A short, serine-rich loop set among helices poses a mixed chemical problem: its hydroxyl and backbone groups need hydrogen-bond partners when buried, while the surrounding surface is charged in some places and nonpolar in others. Such a site on 3-hydroxyisobutyrate dehydrogenase from Coriobacteriia was the target of an antibody Fv. All structures and binding effects described here were predicted by computation, not measured.

Target sequence: MDKELFDYTAQKVDELLAASSSSEGTLKAAQTWKDAVAGGIDDEALDAQTKLLLDALDEHHTTIDEVIAFASGPARELFGEEAAGQLLVHQQERKAEGARYCDCAACTAAQELLARHGRPVL

Starting Fv: VH: QVELVQSGAEVKKPGESLKISCKGSGYTFAKYSIGWVRQAPGKGLEWMGEILFSSGRAEYSPSFQGQVTISADKSISTAYLQWSSLKASDTAMYYCARIGRGTGAFDYWGQGTLVTVSS VL: DIALTQPASVSGSPGQSITISCTGTSSAIRDFDYVSWYQQHPGKAPKLMIYEVSKRFSGVSNRFSGSKSGNTASLTISGLQAEDEADYYCSSVISFLDFIVFGGGTKLTVL

Computed backbone of the complex, before any changes:
């Protein structure tokens, strides 16, 4: 892994750990990667740990349909009709444009990291 | 020792602008998010939003989207909450708080900034 | 009903144990594993007591403990003391978004 890709990966791992909504699976994978790197590791071990991280991020995606369902129901009571309606319209527009996943900070960081490593992201 | 120090109390009139601050020390500011929490007089806590310093990305509760602006200045380890036009209903205590890494919890809190908006 | 529901008040005598509940719905809180509890004395900022359901924050007495069952989290305070009289808030992460929500708060009175 070249230095630019490594620095990008480390930055995204820090974003996943700082995000308020990262899933338990995402946090565990991010923390495991960070601990392994801090302990000193060779290029083969780094590639293996990075593969485990990326696999976990793929597994823990929140779908756009889950976000739309939230915006259509629970969000109305949490945030009121106007705010929930704006969220719903925004996510429906994203889906129409081909988005398949949530765009929160944790999900965005995960998708950016996957994309930088050449994995399918929509 | 982690510390968040907020700017002082404000007394304002409706229609005025305001920007309040939260300065962090004793930790690497860039590695954390800072959240803003409102507490109206005699009421509970409401999450307003947060700024993820490493990306520069602000996230807002849908209840506050478009109502306030959350920002930061890296050079002085400071987060900001600002209004372009205050309303009487903005009268509240405003806390900043650091989000603990990987916890979803506010581990350290500022002392609060009381904002009073009245004619 | 998707809010975090707490009792408005609870009371206890010194030396007793009390429990404060925090109930959410599964549709709004997909991972009820990120429940936190805050103590707030009058005129003071909130203080983190418990995070991730049951983990005590640094410096918090072991008289404070947290647990959950299904969509209900509980804060238990054993050996109740006068200084425990405060407002207590639960919070949780909202699934799908970078949102945190707070419960309505519970006033604990020590009689």
């Amino acid at each position: 892994m070249d230095k630019e890709l490594f620095d990008y990966t480390a930055q995204k791992v820090d974003e996943l750990l700082a995000a308020s909504s990262s899933s338990e699976g995402t946090l565990k994978a991010a923390q495991t990667w960070k601990d392994a790197v801090a302990g000193g590791i060779d290029d083969e071990a780094l590639d293996a740990q990075t593969k485990l991280l990326l696999d976990a991020l793929d597994e823990h995606h929140t779908t756009i349909d889950e976000v739309i369902a939230f915006a259509s129901g629970p969000a109305r009571e949490l945030f009121g009709e106007e705010a929930a309606g704006q969220l719903l319209v925004h996510q429906q527009e994203r889906k129409a444009e081909g988005a398949r996943y949530c765009d929160c900070a944790a999900c965005t960081a995960a998708q950016e990291l996957l994309a930088r490593h050449g994995r399918p992201v929509l | 020792q982690v510390e968040l120090v907020q700017s002082g109390a404000e007394v304002k009139k409706p229609g005025e602008s305001l920007k309040i601050s939260c300065k962090g020390s004793g930790y690497t500011f860039a590695k954390y998010s800072i959240g803003w929490v409102r507490q109206a007089p005699g009421k509970g806590l409401e999450w307003m939003g947060e700024i993820l310093f490493s990306s520069g990305r602000a996230e807002y509760s849908p209840s506050f989207q478009g109502q306030v602006t959350i920002s930061a200045d890296k050079s002085i380890s400071t987060a900001y909450l600002q209004w372009s036009s205050l309303k009487a209903s903005d009268t509240a205590m405003y806390y900043c708080a650091r989000i603990g890494r990987g916890t979803g919890a506010f581990d350290y809190w500022g002392q609060g900034t009381l904002v009073t908006v009245s004619s | 009903d998707i809010a975090l529901t707490q009792p408005a008040s609870v009371s206890g005598s010194p030396g007793q144990s009390i429990t404060i509940s925090c109930t959410g719905t599964s549709s709004a809180i997909r991972d009820f594993d990120y429940v936190s509890w805050y103590q707030q004395h009058p005129g003071k900022a909130p203080k983190l007591m418990i995070y991730e359901v049951s983990k005590r924050f640094s410096g918090v007495s072991n008289r404070f403990s947290g647990s959950k069952s299904g969509n209900t989290a509980s804060l238990t305070i054993s050996g109740l003391q006068a200084e425990d009289e405060a407002d207590y808030y639960c919070s949780s992460v909202i699934s799908f978004l970078d949102f945190i929500v707070f419960g309505g708060g519970t006033k604990l009175t020590v009689l």

Antibody residues carry the prefix H: (heavy chain) or L: (light chain), and target residues carry none. Numbering is sequential along each chain rather than by an antibody scheme. Each mutant was made from, and compared with, the best design so far, called the working design.

With H:E50Q/H:G102Y, the predicted interaction with the target suffered greatly. H:E50 had hydrogen-bonded to S20, and the backbone of H:G102, in CDR-H3, to that of L17. The mutant could not be placed reliably on the target, so the lost carboxylate and the added ring both remained possible causes.

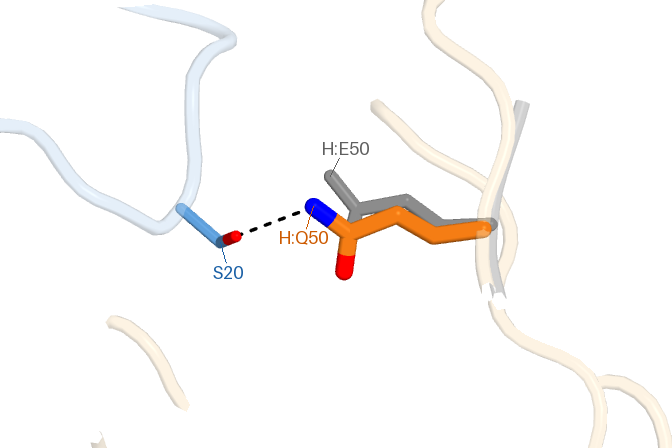
H:E50Q beside S20, with the old side chain in gray, the new one in orange and the target in blue. Throughout, dashed lines are the polar contacts of just the one model drawn; the text follows the consensus of the predictions, so the two can differ.

H:R101L/L:D98G was predicted to enhance affinity, and became the working design. H:R101 had touched L17 and formed a salt bridge with D14, but lay near the like charge of K34; leucine rested against L17 and A18. In CDR-L3, L:G98 kept the backbone hydrogen bond to S20 while giving up the aspartate's contacts with S21, C104 and A105. Burying either charge may have cost more than its contacts repaid.

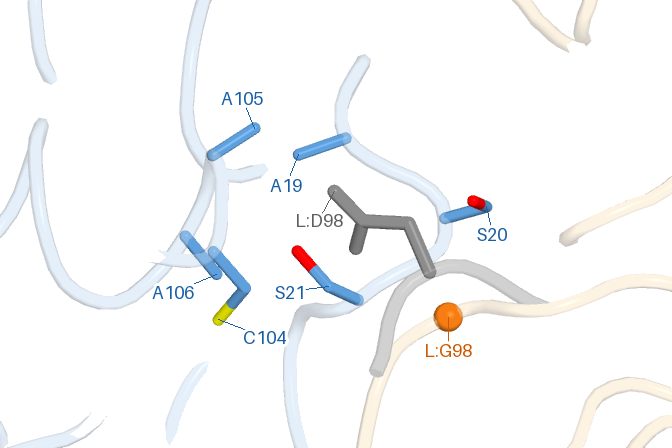
L:D98G with target residues A19 to S21 and C104 to A106.

By the prediction, H:L52W/L:Y34D made binding weaker. H:L52 had touched E15, whereas tryptophan spread across E15, A18, A19 and A105 and hydrogen-bonded to the target backbone. In CDR-L1, however, aspartate lost the tyrosine's contacts with E24 and L27. That loss, with a negative charge introduced near E24, may have outweighed anything the tryptophan offered.

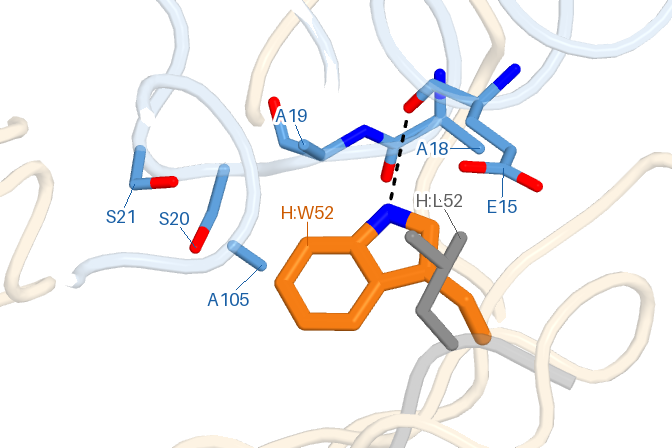
H:L52W with E15, A18 to S21 and A105.

The H:R57V mutant roughly matched the working design as a predicted binder and was not kept. Valine preserved the CDR-H2 contact with A105 but lost the hydrogen bond to the D103 backbone, which therefore seemed to contribute little.

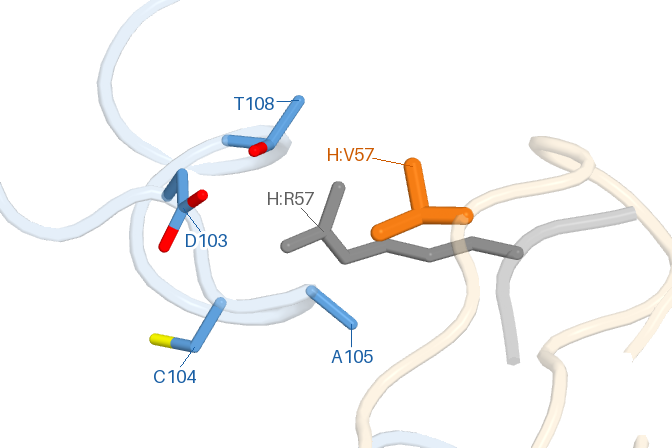
H:R57V beside D103, C104, A105 and T108.

Set against the working design, H:E50W/H:S55Y showed far inferior computed binding. H:E50 had hydrogen-bonded to both the side chain and backbone of S20, while H:S55 only grazed E15. No dependable model of the complex emerged. This second setback involving H:E50 suggested that the glutamate mattered, although it was never replaced alone.

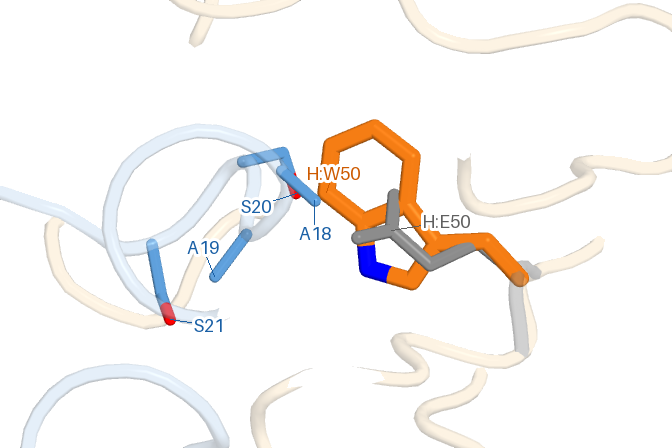
H:E50W laid onto the working design's pose, beside A18 to S21.

With H:G104K, the modelled interaction benefited greatly, and the replacement was carried forward. Glycine at this CDR-H3 position had made no lasting contact. Lysine lay against S20 and hydrogen-bonded to the backbone of S20 and S22. A long side chain ending in a donor apparently reached loop carbonyls that glycine could not.

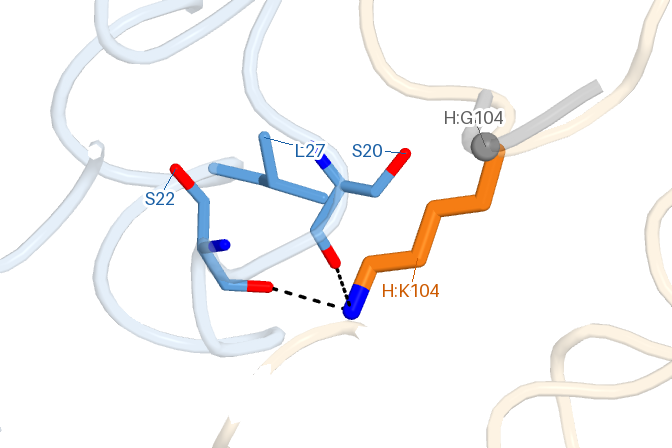
H:G104K with S20, S22 and L27.

H:K104Q was predicted to preserve affinity, and lysine stayed. Glutamine made the same hydrogen bonds to the S20 and S22 backbone and also touched L27. Since a neutral amide served about as well, reach and hydrogen bonding probably mattered more than positive charge.

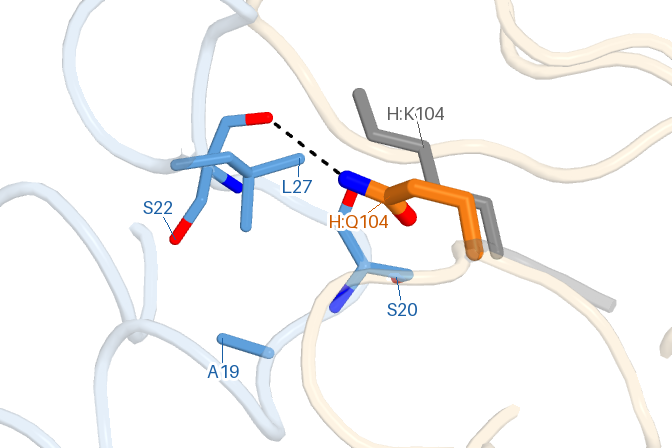
H:K104Q with A19, S20, S22 and L27.

According to the calculation, H:S33L/L:V93N made binding much weaker. In CDR-H1, leucine touched A18 and A19 but could not reproduce the serine's hydrogen bond to the A18 backbone. L:N93 bonded to the S20 backbone, where valine had only brushed the residue, yet H:E50 lost its own bond to that backbone. Either replacement could have disturbed the close polar fit around the loop.

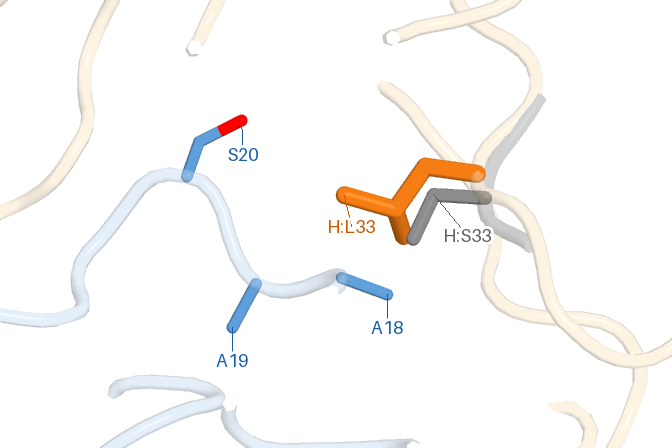
H:S33L beside A18, A19 and S20.

The reversion L:G98D left the working design the better predicted binder. Glycine had lain lightly against S20 and S21. Aspartate pressed on S21 without recovering its earlier hydrogen bonds, and H:E59 lost its hold on A105. This single replacement supported glycine in its own right, perhaps because a carboxylate here crowded the loop without finding a partner.

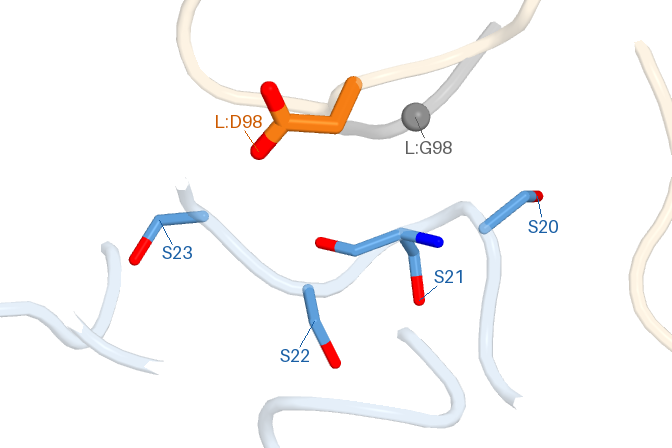
L:G98D beside target serines S20 to S23.

The computed binding of H:S55R/L:L97M was essentially indistinguishable from that of the working design, and neither replacement was retained. Arginine lay against E15 and formed a salt bridge with E112, but also approached the positive K12, so the effects may have cancelled. Methionine covered V67 and F70 just as leucine had.

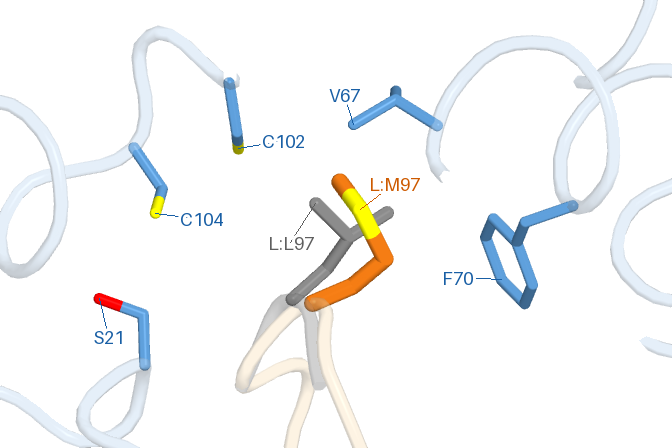
L:L97M with S21, V67, F70, C102 and C104.

With H:G102L/L:F96I, the predicted interaction was largely unaffected, and the working design stood. H:L102 kept the backbone hydrogen bond to L17 and added side-chain contacts with L17, L27 and Q31, so this position did not require glycine. L:I96 stayed on F70 and exchanged T62 for V67. Elsewhere, H:S54 lost a hydrogen bond to E15. The added nonpolar contact brought no evident net gain.

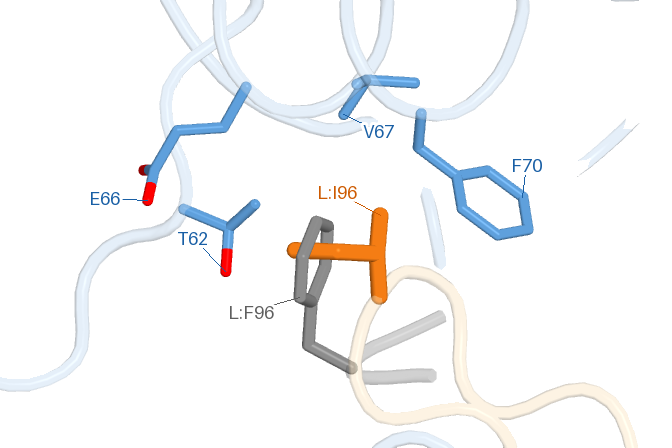
L:F96I with T62, E66, V67 and F70.

H:S55N/L:F96I was predicted to raise affinity, and both replacements entered the working design. Asparagine hydrogen-bonded to E15, which serine had scarcely reached, and isoleucine again settled on V67 and F70. Comparison with the preceding mutant pointed toward the asparagine, whose amide suits a carboxylate, but neither replacement was tested alone.

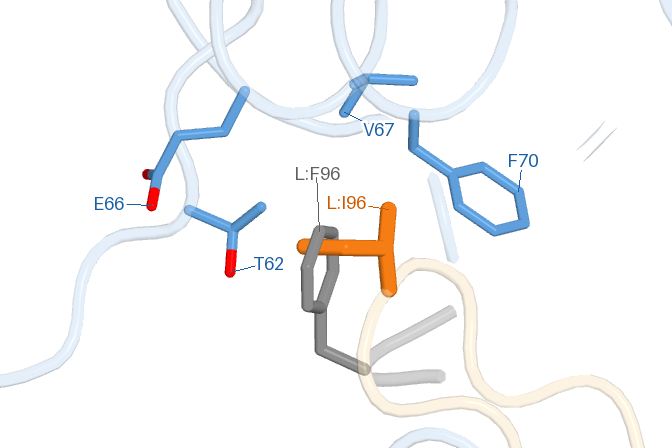
L:F96I in the H:S55N/L:F96I mutant, beside T62, E66, V67 and F70.

As modelled, H:S54E made binding little different, so serine remained. It had skimmed Q11 and E15, whereas glutamate rested more fully on Q11. Elsewhere, L:I94 lost contact with L78 and L:G98 lost its hydrogen bond to S20, possibly offsetting any gain.

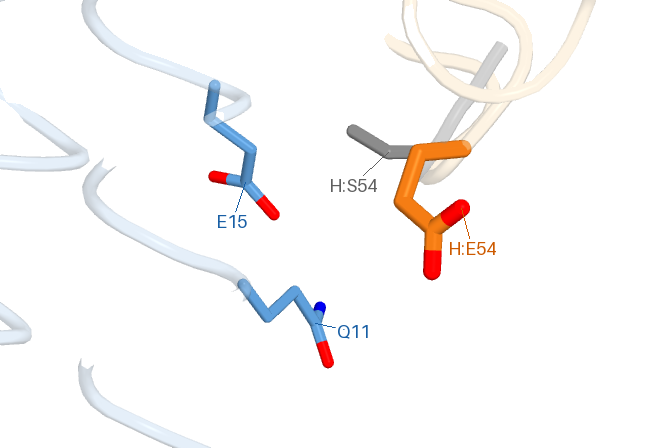
H:S54E beside Q11 and E15.

L:Y34L/L:G98A left the working design by far the better predicted binder. Leucine hardly reached L27, where tyrosine had covered both E24 and L27. Alanine pressed against S21 and lacked the glycine's backbone hydrogen bond to S20. Both positions had figured in earlier setbacks, and the loss could not be apportioned between them.

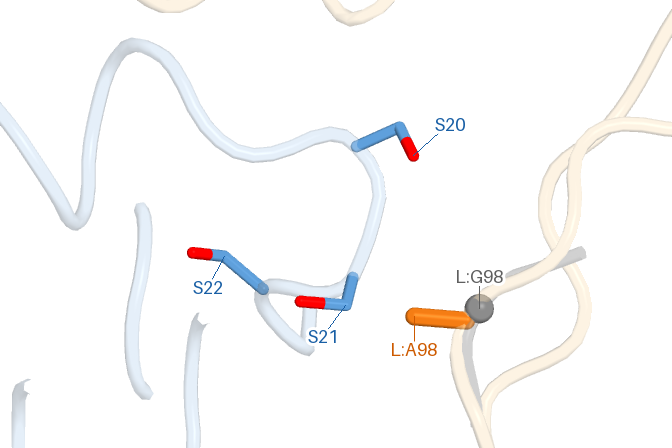
L:G98A beside S20, S21 and S22.

Set against the working design, H:F53P/H:I99L showed superior computed binding and was adopted. H:L99 lay against S20, whereas isoleucine had only grazed A18. Neither phenylalanine nor proline at H:53 held a contact with the target, but nearby H:L52 gained contact with A18 and H:R57 a hydrogen bond to T108. Proline may have adjusted the shape of CDR-H2, although the contacts did not establish which replacement was responsible.

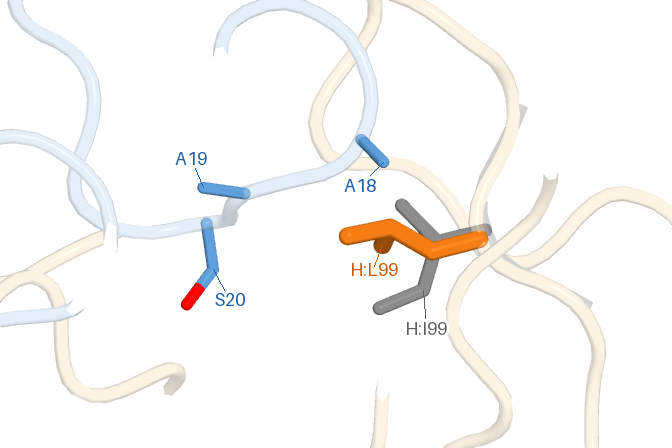
H:I99L beside A18, A19 and S20.

This mutant was the best design overall. It carried H:F53P/H:S55N/H:I99L/H:R101L/H:G104K/L:F96I/L:D98G, had a confidently modelled interface, and was predicted to bind far better than the starting Fv.

Final Fv: VH: QVELVQSGAEVKKPGESLKISCKGSGYTFAKYSIGWVRQAPGKGLEWMGEILPSNGRAEYSPSFQGQVTISADKSISTAYLQWSSLKASDTAMYYCARLGLGTKAFDYWGQGTLVTVSS VL: DIALTQPASVSGSPGQSITISCTGTSSAIRDFDYVSWYQQHPGKAPKLMIYEVSKRFSGVSNRFSGSKSGNTASLTISGLQAEDEADYYCSSVISILGFIVFGGGTKLTVL

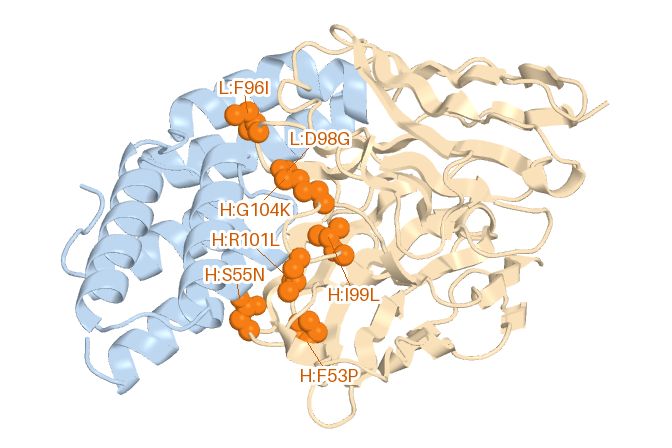
The whole final complex, with the target in pale blue, the Fv in pale orange and side chains that differ from the start as orange spheres.

Taken together, the predictions favored a binder that surrounded the target segment from L17 to S22 with hydrogen-bond partners. The clearest preference was for a long donor at H:104, either lysine or glutamine, reaching the backbone of S20 and S22. Glutamate at H:50 and serine at H:33 bonded to S20 and A18 respectively, the backbone of H:102 paired with L17, and glycine at L:98 allowed a close approach to S20. At the edge of this network, asparagine at H:55 met E15.

Around that polar center, the predictions favored nonpolar cover: leucines at H:99 and H:101 against S20, L17 and A18, tyrosine at L:34 over E24 and L27, and hydrophobic side chains at L:94, L:96, L:97 and L:99 on the patch formed by V67, F70, L78 and F79. Positions H:54, H:57, H:102 and L:97 each tolerated an alternative.

The predictions argued against aspartate at L:98 and, on the less certain evidence of paired replacements, against alanine there, replacing H:E50, removing the ring of L:Y34, or combining a bulky H:33 with a polar L:93. Extra contacts and salt bridges did not reliably improve predicted affinity, which appeared to depend more on an uncrowded, hydrogen-bonded fit around the serine loop.